Our target is a thioredoxin-dependent peroxiredoxin from Actinomycetota, an enzyme that reduces peroxides. The site is built largely from loops around the start of a helix, and it mixes exposed hydrophobic side chains with charged ones, notably arginines.

Here is the target sequence: MPELQVGDLAPEFSLIGTGGRPYRVREFAGNPIVLAFYPDDFSPVCTTQLRAYSASIDDFTQLGAVMLGISPQSLVSHESFTERLGIRFPLLCDEDRSVARNYGVLGPLGFYRRSVFVLDRGQRISYCHVSRAGLTFRSSDELLRAVQEAIDGSVDGPPRRG

And here is our starting design, a helical minibinder of 76 residues: GPEYDFLLREFERRYRRLVELFERIREKDSDPDVEESRKALPTFAENVIGSGDKEVLYYVVKFQIQFEAFLEDYLA

This is the structural model for those sequences.
Amino acid sequence: MPELQVGDLAPEFSLIGTGGRPYRVREFAGNPIVLAFYPDDFSPVCTTQLRAYSASIDDFTQLGAVMLGISPQSLVSHESFTERLGIRFPLLCDEDRSVARNYGVLGPLGFYRRSVFVLDRGQRISYCHVSRAGLTFRSSDELLRAVQEAIDGSVDGPPRRG
Amino acid sequence: GPEYDFLLREFERRYRRLVELFERIREKDSDPDVEESRKALPTFAENVIGSGDKEVLYYVVKFQIQFEAFLEDYLA
Repeated sequence: MPELQVGDLAPEFSLIGTGGRPYRVREFAGNPIVLAFYPDDFSPVCTTQLRAYSASIDDFTQLGAVMLGISPQSLVSHESFTERLGIRFPLLCDEDRSVARNYGVLGPLGFYRRSVFVLDRGQRISYCHVSRAGLTFRSSDELLRAVQEAIDGSVDGPPRRG
Repeated sequence: GPEYDFLLREFERRYRRLVELFERIREKDSDPDVEESRKALPTFAENVIGSGDKEVLYYVVKFQIQFEAFLEDYLA
């Protein structure tokens, strides 16, 4: 199957998340969205990554962006991970990995490739990074710039005058 | 204790395996994303060893298994 590219419409999904409620990606239409696919709760890189994003969450919110973490672990695991680390955004449960498969981030043996997508207000992908190795993660600053670009790309340019 | 010692030995064995896999990737070609991870590997190891924590080792060894699979897929 062809990989998702910048400009593509993001695949729809509905997943249960922390707090025990369903999260539909379409419910956030009109807002930029940051989707952070990560391999495993409590792993060291995931811990550092999600803590960093939580530390920056107010900057994302100030831009109107919604942050969602997605991994195949259970709601119980996500709730424990959230409580222990003080995660300040929802973690969504993709237990059957169908969302990861539709986003093209499922790697060998069913492991997630660490990946981040930024969706514009119309739910088109404006930025994506799918990691090949995954020992590092995209910084909050890089993602904030990607969110800003998603916002800027949705406005008409001023008329030119000759 | 014995569980900690087992996990530490597993960590060290898998760390050596990761070093081998990265060297084989460099011999074949090098992707900037893969190279970024290779450069982070020594700091990752220092932090794990410095923790002295069995629970940290458990999750790290679990992560190393996933990471080995990704690098082996890259080489295939």

Every structure and every effect on binding that I describe is computed, not measured. Each design makes substitutions in the best binder so far, which I call the incumbent.

Applied to the starting design, Glu36 to Gln with Phe67 to Tyr is predicted to disfavor binding. Glu36, on the binder's second helix, hydrogen-bonds to target Thr136 and forms a salt bridge with target Arg138. Phe67, on the third helix, rests against target Ala133 and Leu135. Removing the charge or adding a hydroxyl could each be costly, but the variant cannot be placed reliably, and I can't separate them.

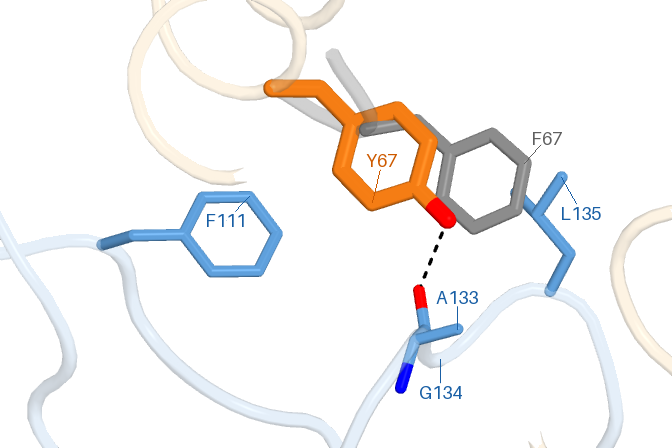
Binder Phe67 to Tyr near target Ala133 and Leu135, with the old side chain gray, the new one orange and target residues blue. The close-ups each come from a single predicted structure, whose polar contacts are dashed; the description keeps to bonds found in a majority of the models.

I'd call Gln66 to Leu a predicted loser for binding the target. The glutamine, on the third helix, hydrogen-bonds to target Asp40 and lies against target Phe111. Leucine cannot make that hydrogen bond, which may matter, though its own placement is uncertain.

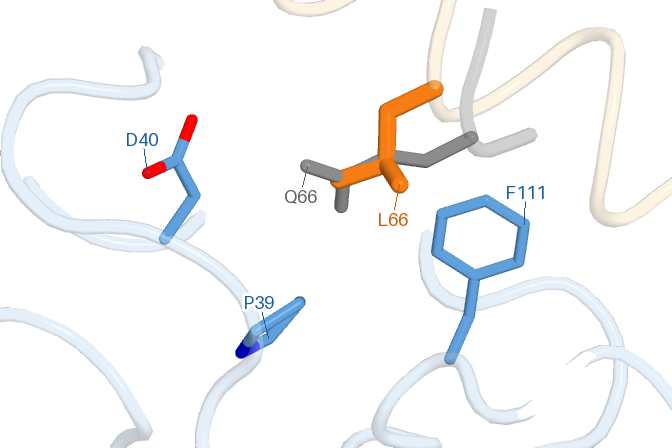
Binder Gln66 to Leu beside target Pro39, Asp40 and Phe111.

Against the target, Phe63 to Glu makes for a far better binder in the prediction. Midway along the third helix, the phenylalanine touches target Pro44, Val45 and Leu135. Glutamate keeps the proline and valine contacts, hydrogen-bonds to target Ser43 and the backbone of Val45, and forms a salt bridge with target Arg114. The start of a helix with an arginine nearby is a natural home for a carboxylate, which probably outweighs losses elsewhere, including binder Gln66's hydrogen bond. We carry Glu63 forward.

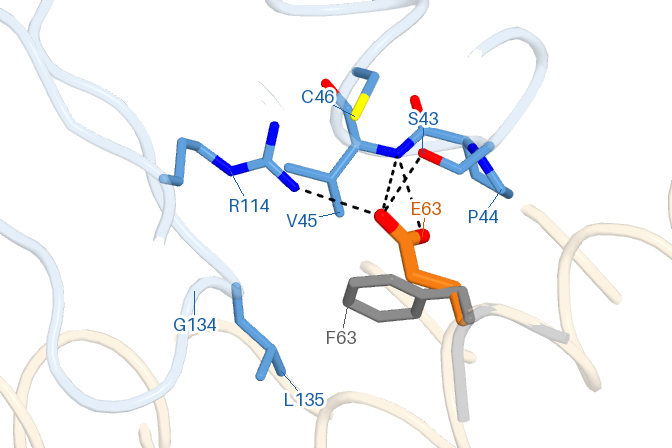
Binder Phe63 to Glu among target Ser43, Pro44, Val45 and Arg114.

For the variant with Ser37 to Val and Phe70 to Glu, the predicted strength of binding shrinks sharply. Ser37, on the second helix, hydrogen-bonds to the backbone of target Leu135. Phe70, late in the third, nestles among target Pro108, Phe111, Tyr112, Arg113 and Ala133. No dependable arrangement emerges for this design, and the missing hydroxyl, the missing ring or both could be responsible.

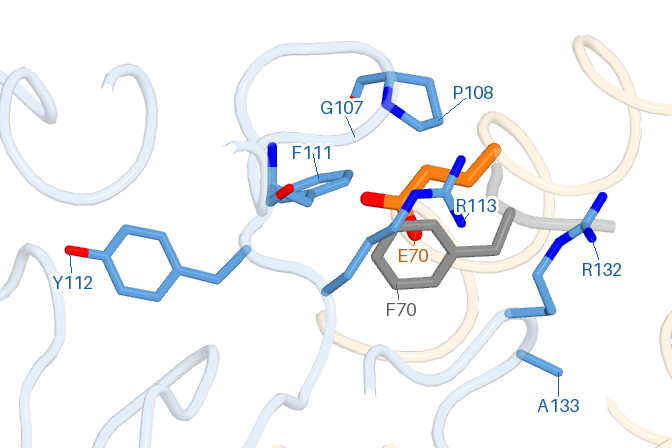
Binder Phe70 to Glu, superimposed on the incumbent's pose, near target Pro108, Phe111, Tyr112 and Arg113.

The computed outcome of Phe70 to Leu with Tyr74 to Trp is a loss of binding. Leucine still reaches target Pro108 and Arg113, but gives up the target's Phe111, Tyr112 and Ala133. Tryptophan, a turn further along, leans on target Arg132 as the tyrosine does. I suspect the reduced packing at binder position 70, although the pair doesn't isolate it.

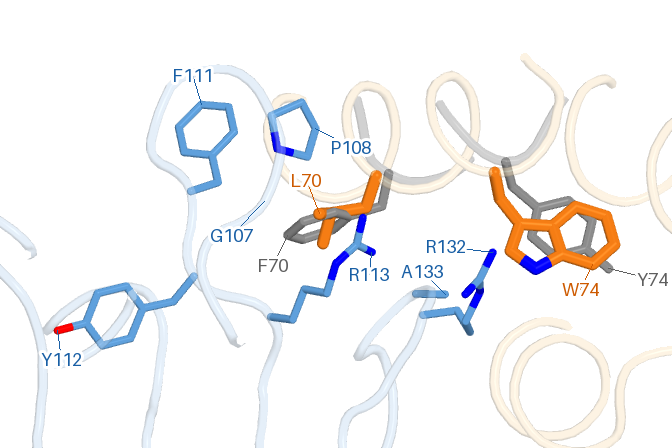
Binder Phe70 to Leu and Tyr74 to Trp, with target Pro108, Phe111, Arg113 and Arg132.

Applied to the incumbent, Phe70 to Glu alone strongly disfavors binding in the model. The glutamate touches target Pro108 and hydrogen-bonds to the backbone of target Gly134, but the ring's other contacts disappear. Despite the nearby arginines, this patch seems to prefer a broad hydrophobic face to a negative charge.

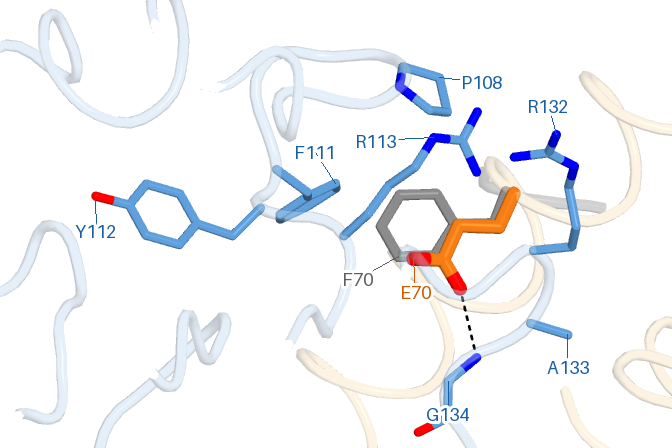
Binder Phe70 to Glu beside target Pro108, Phe111 and Gly134.

I'd call Glu63 to Leu a heavy loser for predicted binding. Leucine only grazes target Ser43, Pro44 and Val45, and the hydrogen bonds and the salt bridge to target Arg114 are gone. Like phenylalanine, it offers these polar groups no partner, which likely explains the drop.

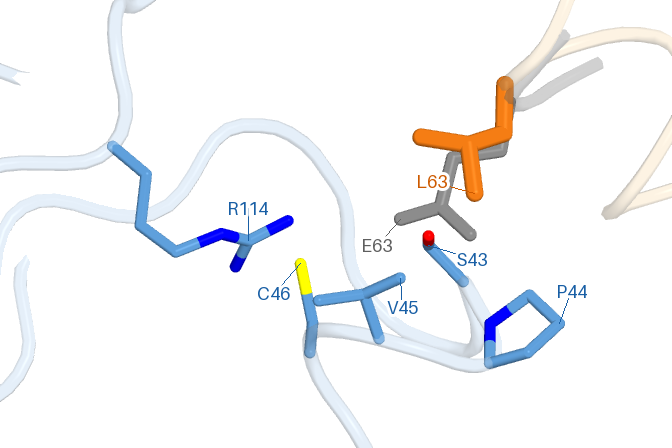
Binder Glu63 to Leu facing target Ser43, Pro44, Val45 and Arg114.

Against the target, Phe22 to Tyr with Glu63 to Trp is expected to make for a far worse binder. Phe22, on the first helix, only brushes target Leu135, whereas binder Glu63 holds the polar network we just saw. The variant has no trustworthy placement. Losing the carboxylate is the likelier cause, given the leucine result, but the tyrosine may contribute.

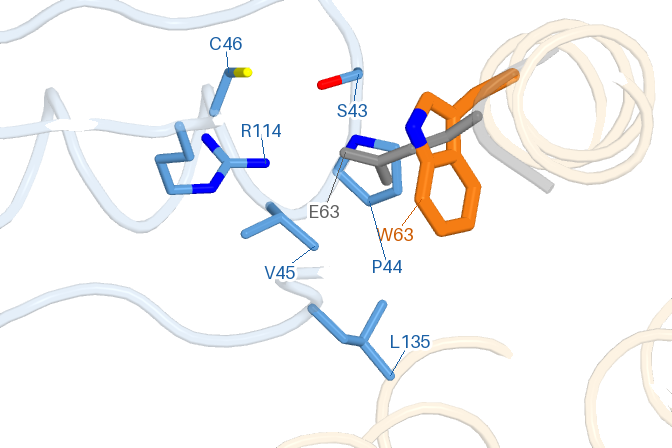
Binder Glu63 to Trp near target Ser43, Val45, Arg114 and Leu135.

For the variant with Ser37 to Tyr and Leu41 to Ile, the modelled strength of binding shrinks greatly. Both original residues press on target Leu135 from the second helix, and the serine also bonds to its backbone. A bulky ring might crowd that loop, and isoleucine's branching might fit poorly, but without a reliable structure these remain guesses.

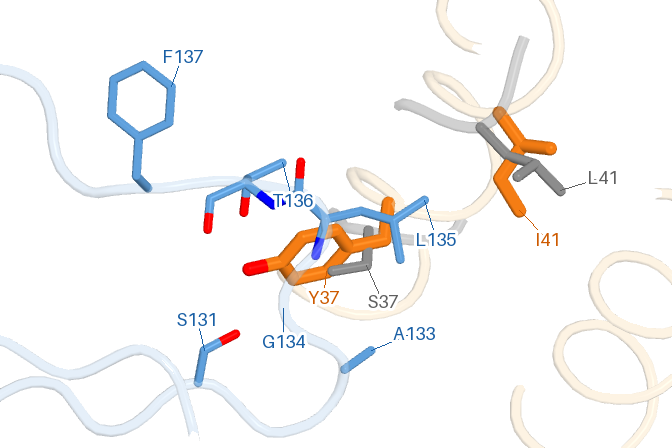
Binder Ser37 to Tyr and Leu41 to Ile, superimposed on the incumbent's pose, beside target Gly134, Leu135 and Thr136.

The predicted outcome of Asp29 to Glu with Phe67 to Val is a gain in binding. Position 29, in a binder loop, makes no lasting target contact with either side chain. Valine keeps the ring's contact with target Leu135 and drops the one with Gly134, while binder Phe22, Ala40 and Phe44 close in on that leucine. Perhaps the smaller residue lets its neighbors settle, but neither substitution can take the credit alone. Both join the incumbent.

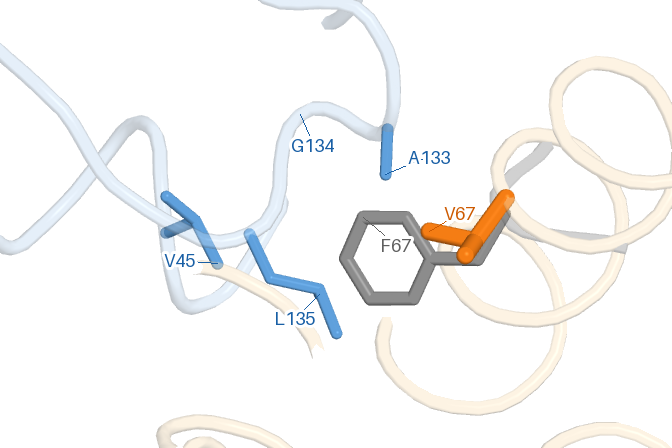
Binder Phe67 to Val near target Val45, Gly134 and Leu135.

Applied to this incumbent, Val60 to Gly is predicted to favor binding. The valine, on the third helix, sits against target Pro44. Glycine hardly reaches the proline, and binder Val48 now meets it from the second helix. Glycine usually costs a helix some stability, so I infer that making room for the proline is worth more here. We keep Gly60.

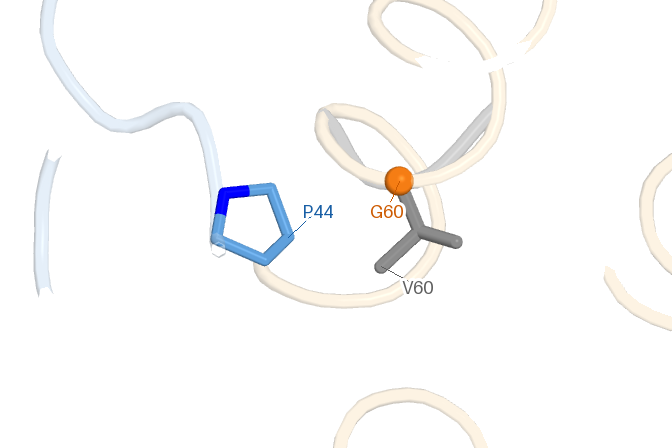
Binder Val60 to Gly opposite target Pro44.

I'd call Ser37 to His with Tyr59 to Ala a loser for binding, as modelled. Histidine spreads along the target loop, hydrogen-bonding to its Ser131 and the backbones of Ala133, Leu135 and Thr136. However, binder Asp33 loses its hydrogen bonds to target His129 and Arg132. On the third helix, the tyrosine's contact with target Phe42 gives way to alanine touching target Pro44. Either loss could matter, and new hydrogen bonds evidently don't guarantee a better design.

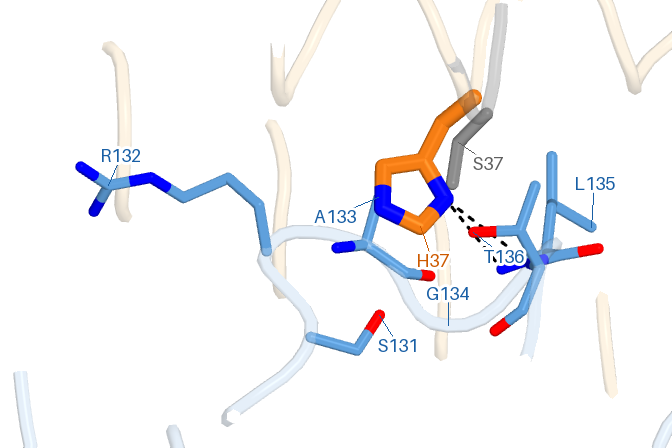
Binder Ser37 to His along target Ser131, Ala133, Leu135 and Thr136.

Against the target, Val67 to Phe makes for an essentially unchanged binder in the prediction. The restored ring touches target Gly134 as well as Leu135, while binder Phe22 and Phe44 let go of that leucine. It looks like an even trade, and it cautions us against crediting valine alone for the earlier gain. Val67 stays.

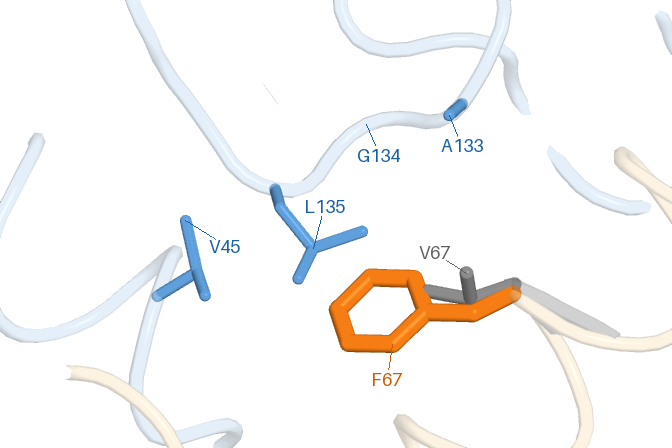
Binder Val67 to Phe near target Val45, Gly134 and Leu135.

For the Gly60 to Leu variant, the computed strength of binding shrinks. Leucine restores packing against target Pro44, which glycine scarcely touches, so the contacts alone don't explain the result. Still, both valine and leucine fare worse than glycine, suggesting that bulk here hinders the fit.

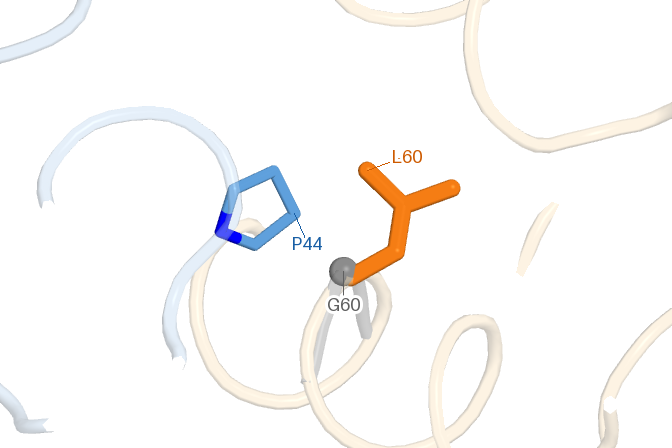
Binder Gly60 to Leu opposite target Pro44.

The expected outcome of Asp31 to Glu with Glu36 to Asp is no real change in binding. In the binder's loop, the longer Glu31 turns a glancing contact with target Arg132 into a salt bridge. The shorter Asp36 gives up the hydrogen bond to target Thr136 and the salt bridge to target Arg138. The effects may cancel, or both may be small. Neither substitution is kept.

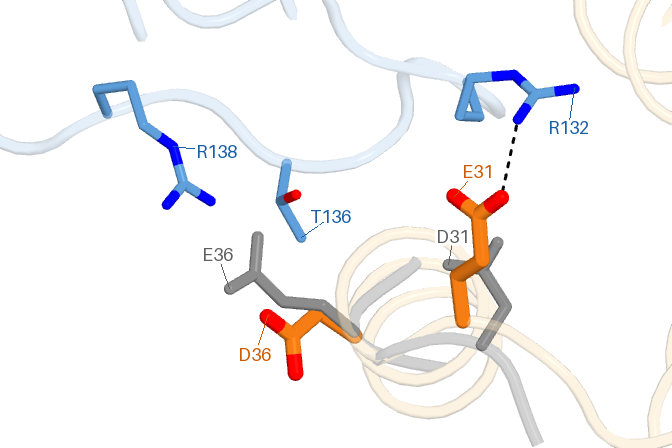
Binder Asp31 to Glu and Glu36 to Asp, with target Arg132, Thr136 and Arg138.

Applied to the incumbent, Asp33 to Glu is predicted to be binding-neutral. At the start of the second helix, aspartate hydrogen-bonds to target His129 and the backbone of target Arg132. Glutamate instead lies against those residues and target Ser131, so packing may compensate for the lost bonds. Asp33 remains.

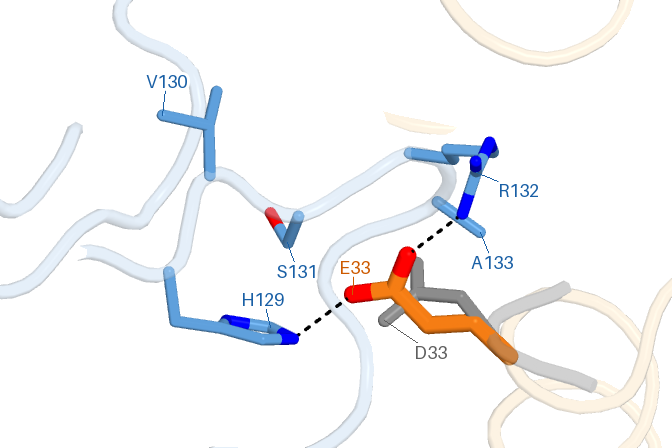
Binder Asp33 to Glu beside target His129, Ser131 and Arg132.

I'd call Leu41 to Glu a predicted loser by a wide margin. Both side chains contact target Leu135, but glutamate brings a charge against a hydrophobic surface. The likely cost is stripping water from a carboxylate without giving it a polar partner.

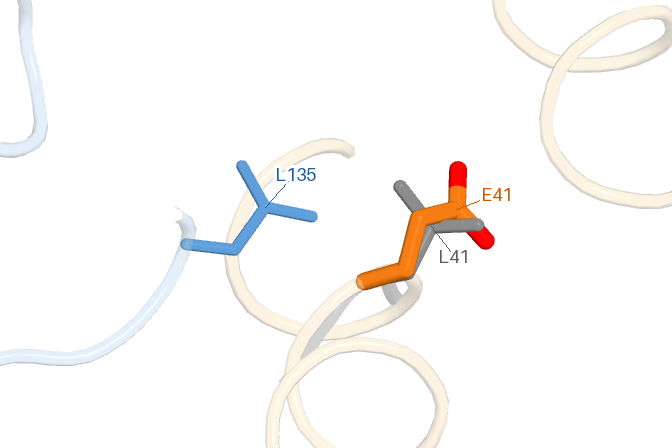
Binder Leu41 to Glu against target Leu135.

The best design overall therefore carries Asp29 to Glu, Val60 to Gly, Phe63 to Glu and Phe67 to Val. Its interface is modelled with confidence, and it is predicted to bind far better than the start.

Here is its sequence: GPEYDFLLREFERRYRRLVELFERIREKESDPDVEESRKALPTFAENVIGSGDKEVLYYGVKEQIQVEAFLEDYLA

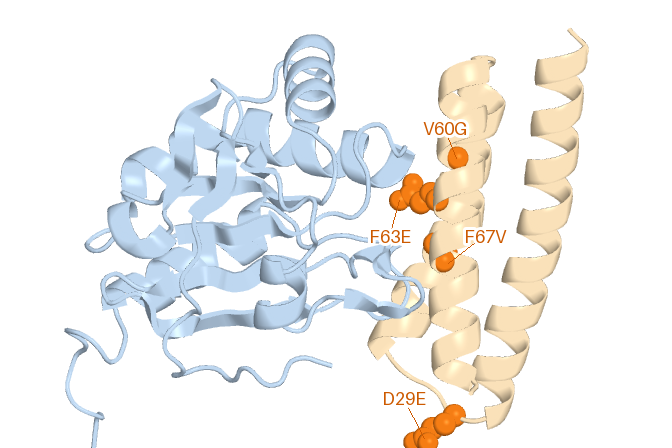
The whole final complex, with the target pale blue, the binder pale orange and side chains that differ from the start as orange spheres.

So what does this target want? Above all, the predictions favor glutamate at binder position 63, meeting target Ser43, the Val45 backbone and Arg114. They favor phenylalanine at binder position 70, against target Pro108, Phe111 and Tyr112, and a hydrophobic surround for target Leu135, with leucine at binder position 41 and either valine or phenylalanine at 67. At binder position 60 they favor glycine, apparently leaving space for target Pro44.

The binder's Ser37, Tyr59 and Gln66 seem worth retaining, though the first two are changed only in pairs. Its acidic rim at positions 31, 33 and 36 tolerates the swaps between aspartate and glutamate tried here. What the predictions disfavor is a hydrophobic residue at binder position 63, bulk at 60, and a negative charge at 41 or 70. The same carboxylate that helps so much where the target offers hydrogen-bond donors and a salt bridge is costly where it replaces hydrophobic packing.